Tuning a minibinder against a Micrococcales hydrolase

The target is a Micrococcales protein annotated as an arginase/agmatinase/formimionoglutamate hydrolase, and the sequence here may be just one domain of it. The site spans several strands and their neighboring loops and helices.

Target sequence: MGGISTAGTRDEGRTGAVELTGRLVCGDLDEAAAVRRHLPEHVALTRAEPGCLRFAVEPTEDPLVWTVSELFVDRAAFDTHQARVRSSPWSEATSGVARDYVVESVTPDPTPTGASRGLDDDHHRRTQGAAHG

Starting minibinder, 79 residues long: PPLPQRLRVRLGDREIEFTTTDGLFSPHEIERIASLPPAERRAAVARNRRKLRRIARRIGLAGSPSERAYERFLDALAQ

A model of the two together, with the target as the first chain:
């Protein structure tokens, strides 16, 4: 399952935030219906995870396509999320839906809340939702 | 810089791997397909390939390097 890695012995502690961006792409309207049915719980559970800074899955003008934007505080948080998703009702119900994703290590945006009109982005940088406050 | 995404599946005694930095793929469906007996697996791969090609055309990725890499992985999965 996991590969063996001996590349580089650097301290990759808690500073490497992980961002996933991309699209969910359904093959037909039955798959789109499964996405719509299961998405609310998937979003809620993900946003409740301690290391989740941003999790957005938004419809597009194409009824088969959603945009995905995720940000996790570090690689461990991202990996924990991926493990939970692998065994979730969401993954089972949407197993055939294609993912068109890019995953990156990033430095979180430090934009101050009081100086910006970029609403919603700041909620994810502070911590995930009120459940983890 | 993009982090590689890897999907590894076991087929009998061997393991095959798909790696991409910006690929279109269906990881959960592939895991299910990999668990099928060989003849059923080959049929499921053929259906997945046709579906992937339709999706790629719909979103403007037909013929992309990522699509071609995924198609090579499907070839390995069908063996």
């Amino acid at each position: 399952m996991g590969g063996i890695s001996t590349a580089g012995t650097r301290d990759e502690g808690r500073t490497g935030a992980v961002e996933l961006t991309g699209r969910l792409v359904c093959g037909d309207l039955d798959e789109a219906a499964a996405v719509r049915r299961h998405l609310p719980e998937h979003v809620a559970l993900t946003r409740a995870e301690p290391g989740c800074l941003r999790f957005a899955v938004e419809p597009t003008e194409d009824p088969l396509v959603w945009t995905v934007s995720e940000l996790f505080v570090d690689r461990a948080a991202f990996d924990t999320h991926q493990a939970r998703v692998r065994s979730s009702p969401w993954s089972e119900a949407t197993s055939g839906v294609a993912r068109d994703y890019v995953v990156e290590s990033v430095t979180p945006d430090p934009t101050p809340t009081g100086a910006s009109r970029g609403l919603d982005d700041d909620h994810h940088r502070r911590t995930q939702g009120a459940a983890h406050g | 810089p993009p982090l590689p995404q890897r999907l590894r599946v076991r087929l009998g005694d061997r393991e095959i791997e798909f790696t991409t930095t910006d690929g279109l793929f269906s990881p959960h469906e592939i895991e299910r397909i990999a668990s099928l007996p060989p003849a059923e697996r080959r049929a499921a791969v053929a259906r997945n390939r046709r579906k992937l090609r339709r999706i790629a055309r719909r979103i403007g990725l037909a013929g992309s390097p990522s699509e071609r890499a995924y198609e090579r992985f499907l070839d390995a999965l069908a063996q």

All structures and binding changes here are a computer model's estimates, not measurements.

At the start, the binder's N-terminus and its loop around F25 lie along target residues R99 to E104. Its first helix sits by target S95, and its second crosses target V25 and G27. Each round mutates the running best, initially this design.

What do P2E, Q5W and R10G do to the binder? P2 grazes target V103 and E104, while in the first strand Q5 hydrogen-bonds to target Y101's backbone and R10 has no steady partner. Computed binding goes down sharply, and the model cannot place the binder reliably. Losing glutamine's hydrogen bond may contribute.

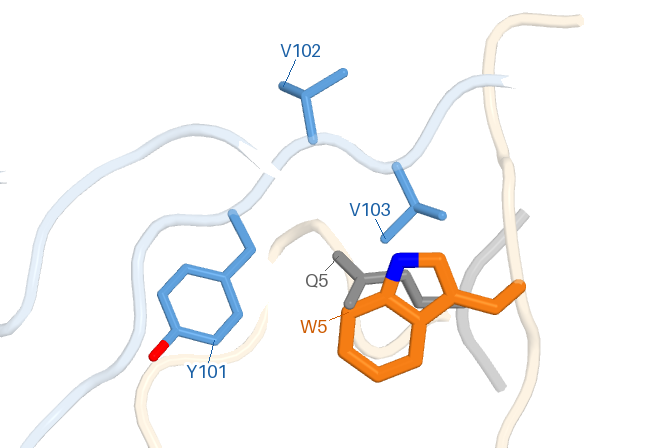
Q5W, overlaid on the earlier pose, with the old side chain gray, the new one orange, and target Y101, V102 and V103 blue. These views use one predicted model apiece and draw its polar contacts as dashes; the text counts only contacts that most of the models share.

How about the loop mutations L24Y, S26D and L61Y? Binder L24 rests on target D100, S26 skims target S95 to A98, and L61 brushes target R23 and D100. Predicted affinity decreases steeply, with no dependable pose. Added bulk and negative charge may suit the surroundings of target D100 poorly.

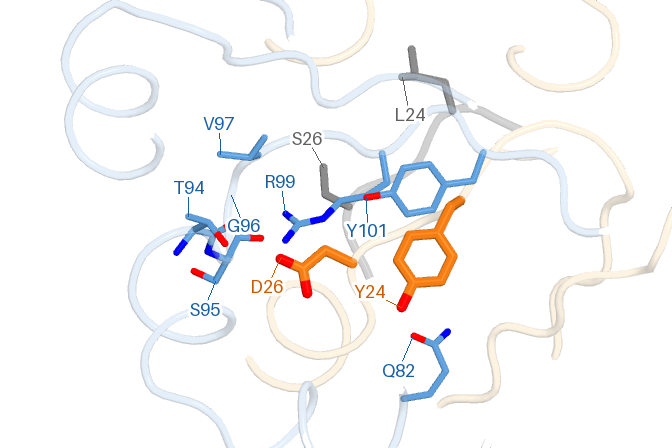
L24Y and S26D, superimposed on the earlier pose near target S95, G96, V97 and R99.

What comes of R8V, F25L and E29D? Binder F25 and E29 form backbone hydrogen bonds with target R99 and S95 respectively, while R8 makes no lasting contact. The set is expected to hurt badly, and placement becomes uncertain. Backbone bonds could survive these substitutions, so the contacts leave the loss unexplained.

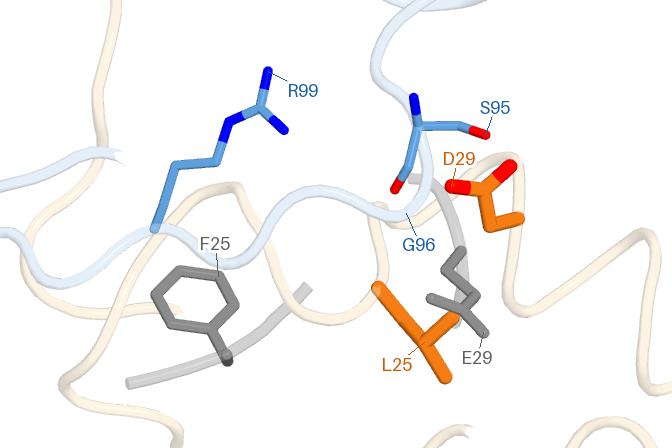
E29D and F25L, laid over the earlier pose beside target S95, G96 and R99.

Where do E15D, G23K and R54Y lead? Binder E15 has no steady contact, G23 skims target R99 to Y101, and R54 hydrogen-bonds to target G27's backbone. Predicted binding is greatly reduced, with no convincing pose. Perhaps lysine crowds the loop, or tyrosine cannot replace arginine's bond.

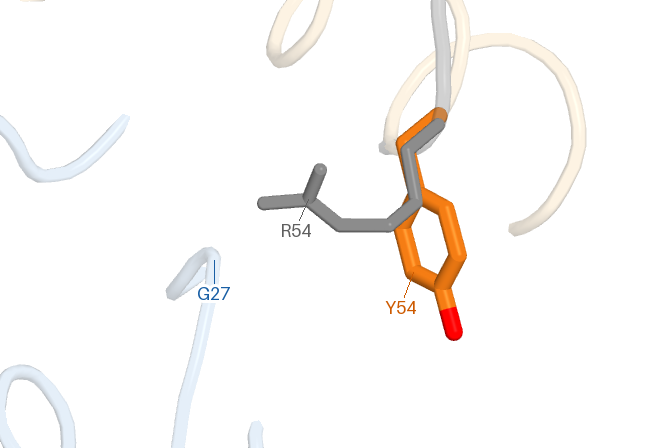
R54Y, overlaid on the earlier pose near target G27.

What happens with E29Q, R32K and L61R? In the binder's first helix, E29 touches target S95 and G96 and R32 has no regular partner, while loop residue L61 only brushes target R23 and D100. Computed binding goes up, making this the running best.

Binder Q29 keeps the old contacts, K32 forms a salt bridge with target E92 and a hydrogen bond to target S95, and R61 pairs with target D100. Matching these acidic side chains with positive charges probably helps, though no mutation is isolated.

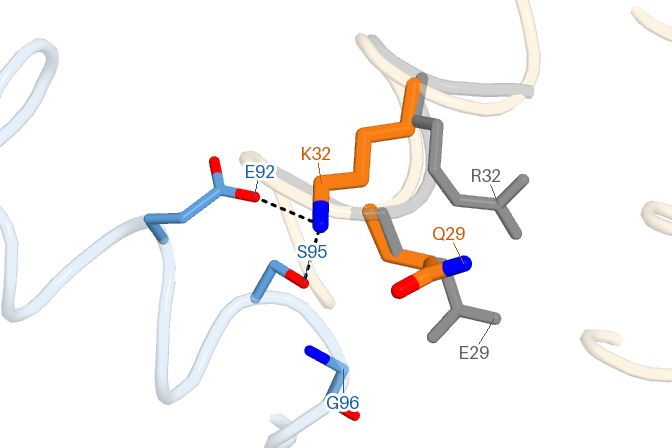
E29Q and R32K with target E92, S95 and G96.

How does the design take L24A, E31D and R61K? Binder L24 and R61 both meet target D100, and binder E31 grazes target R86. Predicted affinity decreases markedly. Binder K61 keeps its salt bridge, D31 gains one with target R86, and A24's backbone bonds to target R99, but binder K32 loses its hydrogen bond to target S95. The new bonds may not repay that loss and the missing leucine packing.

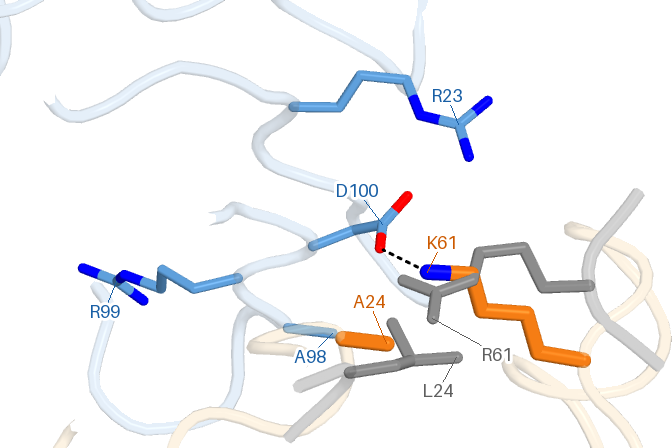
L24A and R61K with target R23, A98, R99 and D100.

What about H28R and I30A, both in the binder's first helix? H28 lies against target S91 and S95, and I30 makes no steady contact. Computed binding goes far down. Binder R28 hydrogen-bonds to target R86 and S91, but the pose shifts, and the backbone bonds from binder G23, F25 and Q29 give way to a different pairing. Either mutation could be behind this slip.

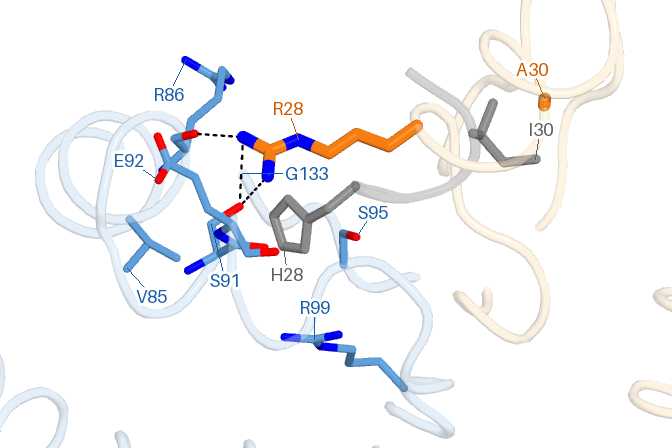
H28R and I30A with target R86, S91, E92 and S95.

What follows from L3Y, G23I and L24V? Binder L3 lies along target V103 to S105, G23 shares a backbone bond with target Y101, and L24 rests on target D100. These are expected to hurt considerably. Binder Y3 gains a hydrogen bond to target R75, but the pose moves: I23 takes over the packing on target D100, and V24 replaces F25 as the backbone partner of target R99. The loop seems to have slid out of register.

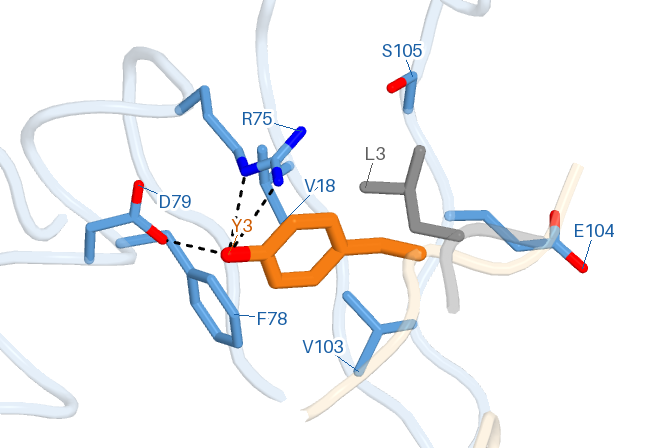
L3Y with target V18, R75 and V103 to S105.

How do H28D, K32L and K51S fare? Binder H28 touches target S91 and S95, K32 pairs with target E92, and K51, in the second helix, links target E31 and G96's backbone. Predicted binding is heavily reduced, and no reliable pose emerges. Removing both lysines while adding an acid probably clashes with the needs of this acidic surface.

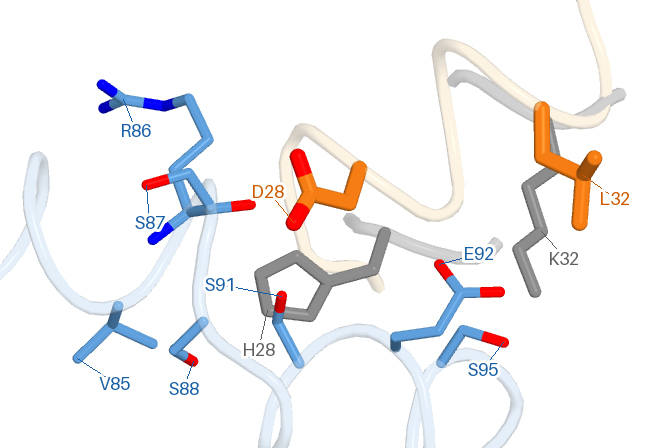
H28D and K32L, superimposed on the earlier pose near target S91, E92 and S95.

What is the effect of P1Q, S26A and H28R? Binder P1 grazes target E104 and S105, S26 skims target S95 to A98, and H28 leans on target S91 and S95. Predicted affinity increases, and all three join the running best.

Binder Q1 makes a backbone hydrogen bond with target S105, A26 stays in light contact, and R28 forms a salt bridge with target E92. The longer backbone pairing and extra charge pair are plausible reasons. H28R is evidently tolerable in this company, which casts suspicion on the earlier I30A without proving it responsible.

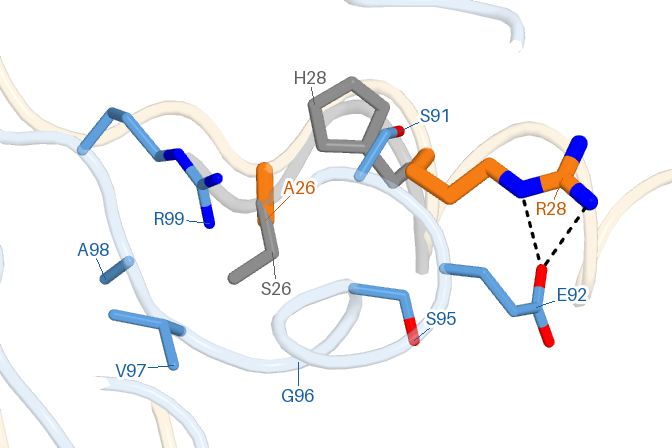
H28R and S26A with target S91, E92 and S95 to R99.

What if the binder takes Q1Y, Q29Y and K51W? Q1 bonds to target S105, Q29 sits against target G96, and K51 pairs with target E31. Computed binding goes down steeply, leaving the pose unresolved. Tryptophan cannot keep the salt bridge, and large rings may crowd target G96.

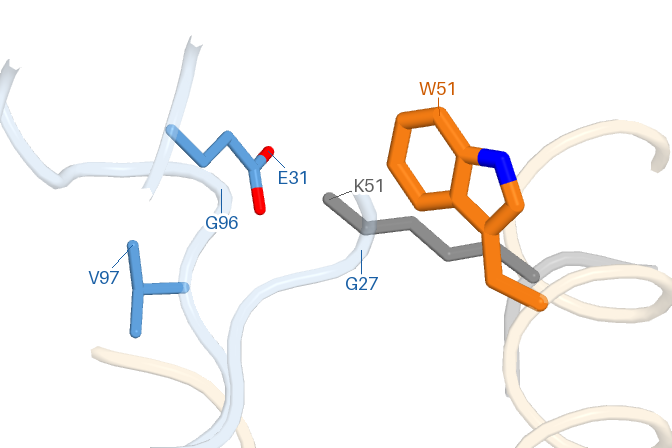
K51W, laid over the earlier pose beside target G27, E31, G96 and V97.

And Q5M with L24I? Binder Q5 touches target V103, and L24 touches target D100. Predicted binding is essentially unchanged, so the running best stays. Binder M5 nestles among target I4, Y101 and V103, and I24 keeps the old contact, suggesting that a similarly sized hydrophobe can stand in. New contacts with the target's N-terminus bring no evident net benefit.

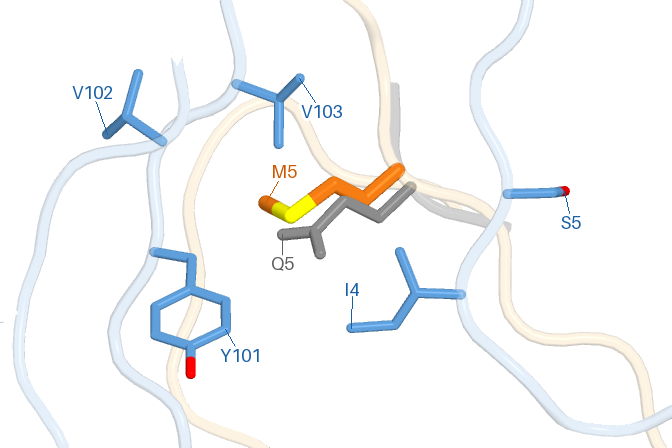
Q5M with target I4, S5 and Y101 to V103.

What do P2R and F25Y bring? Binder P2 lightly touches target V103 and E104, and F25 shares a backbone bond with target R99. Predicted binding is improved, and this becomes the running best.

Binder R2 lies against target V102 and E104, and Y25 keeps the backbone bond. Elsewhere, binder Q5 regains its hydrogen bond to target Y101 as G23 loses its own, while binder L24 and A26 settle against target A98 and G96. Arginine's reach and a snugger loop may both contribute.

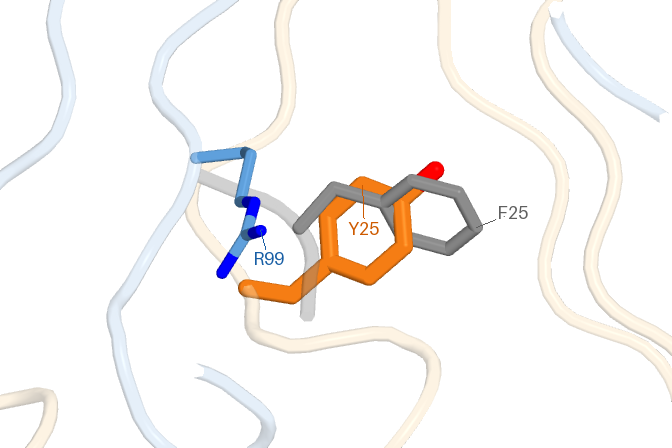
F25Y beside target R99.

How do R2M, E31I and I59P play out? Binder R2 contacts target V102 and E104, binder E31 grazes target R86, and I59 covers target R23, V25 and D100. Predicted affinity decreases greatly, with no trustworthy placement. Proline likely disturbs the second helix and its packing, although the other mutations may matter too.

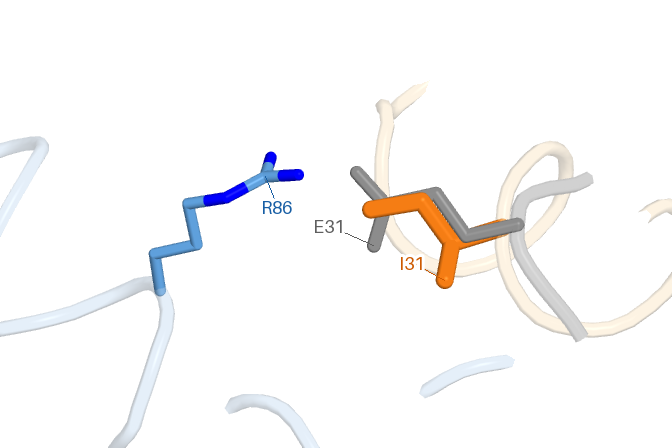
Binder E31I, overlaid on the earlier pose near target R86.

What results from A26S and K51N? Binder A26 rests on target G96, and K51 holds target E31 and G96. The pair is expected to hurt severely, and the model finds no firm pose. Asparagine, short and neutral, probably cannot do lysine's job.

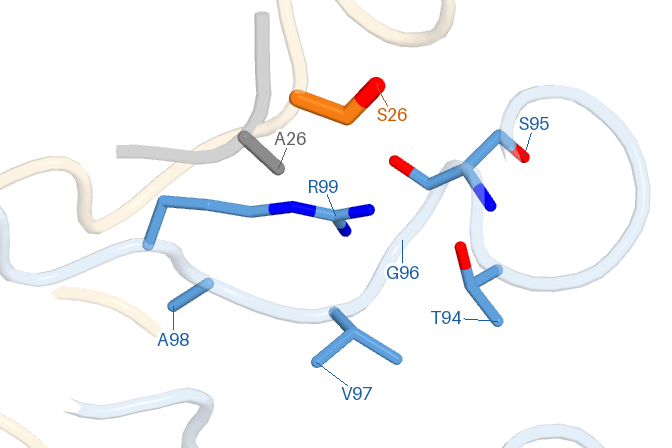
A26S, superimposed on the earlier pose along target T94 to R99.

What about A26S alongside L3Y and R61K? Binder A26 touches target G96, L3 lies against target R75 and V103 to S105, and R61 pairs with target D100. Computed binding goes down. Binder Y3 reaches target V18 and S26 bonds to the backbone of target G96 and V97, but L24 loses target A98. Binder K61 keeps its salt bridge yet sits near the like-charged target R23, a possible cost. This milder drop hints that K51N drove much of the previous one.

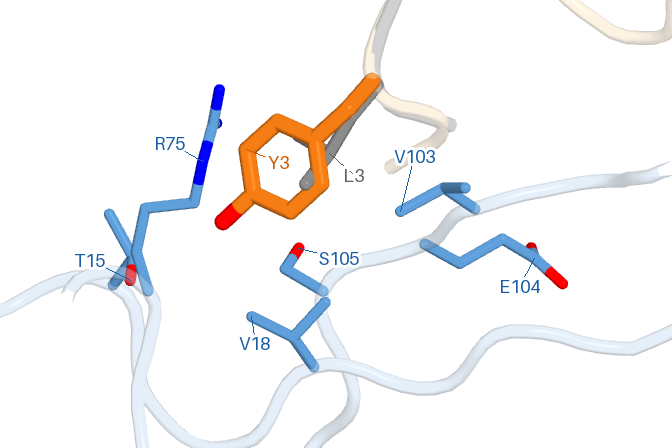
L3Y with target T15, V18, R75 and V103 to S105.

Where do L24R, K51F and I55Q take the design? Binder L24 covers target A98 and D100, K51 pairs with target E31, and I55 sits on target V25 and A98. Predicted binding is sharply reduced, with no settled pose. Making hydrophobic contacts polar while removing a salt bridge likely mismatches the surface.

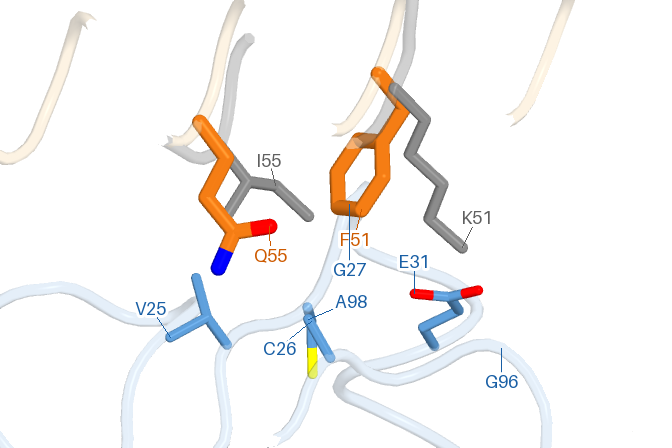
K51F and I55Q, laid over the earlier pose near target V25, G27, E31 and A98.

The overall best comes from the P2R and F25Y round and also carries P1Q, S26A, H28R, E29Q, R32K and L61R. Its predicted binding is much improved over the start, and its interface is confidently modelled.

Final sequence: QRLPQRLRVRLGDREIEFTTTDGLYAPRQIEKIASLPPAERRAAVARNRRKLRRIARRIGRAGSPSERAYERFLDALAQ

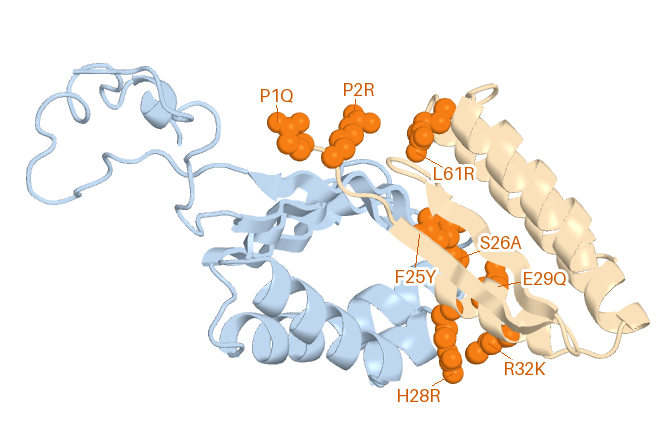
The final complex, with the target pale blue, the binder pale orange, and side chains that differ from the start as orange spheres.

For this target, the predictions favor backbone pairing from binder positions 1, 3, 25 and 29 to target S105, V103, R99 and S95. Around that frame they favor long, positive side chains facing acids: binder R28 and K32 at target E92, K51 at target E31, R58 at target D62, and R61 at target D100. Medium-sized hydrophobes at binder positions 3, 24, 55 and 59 supply the packing, joined by arginine at 2 and a small alanine at 26.

Because mutations always come in groups, the warnings are inferences. The predictions disfavor replacing binder K51, enlarging G23, straying from leucine or isoleucine at 24, swapping R61 for lysine, and putting proline in the second helix. They also suggest that a new hydrogen bond is a poor trade if the binder's loop slips along the target strand.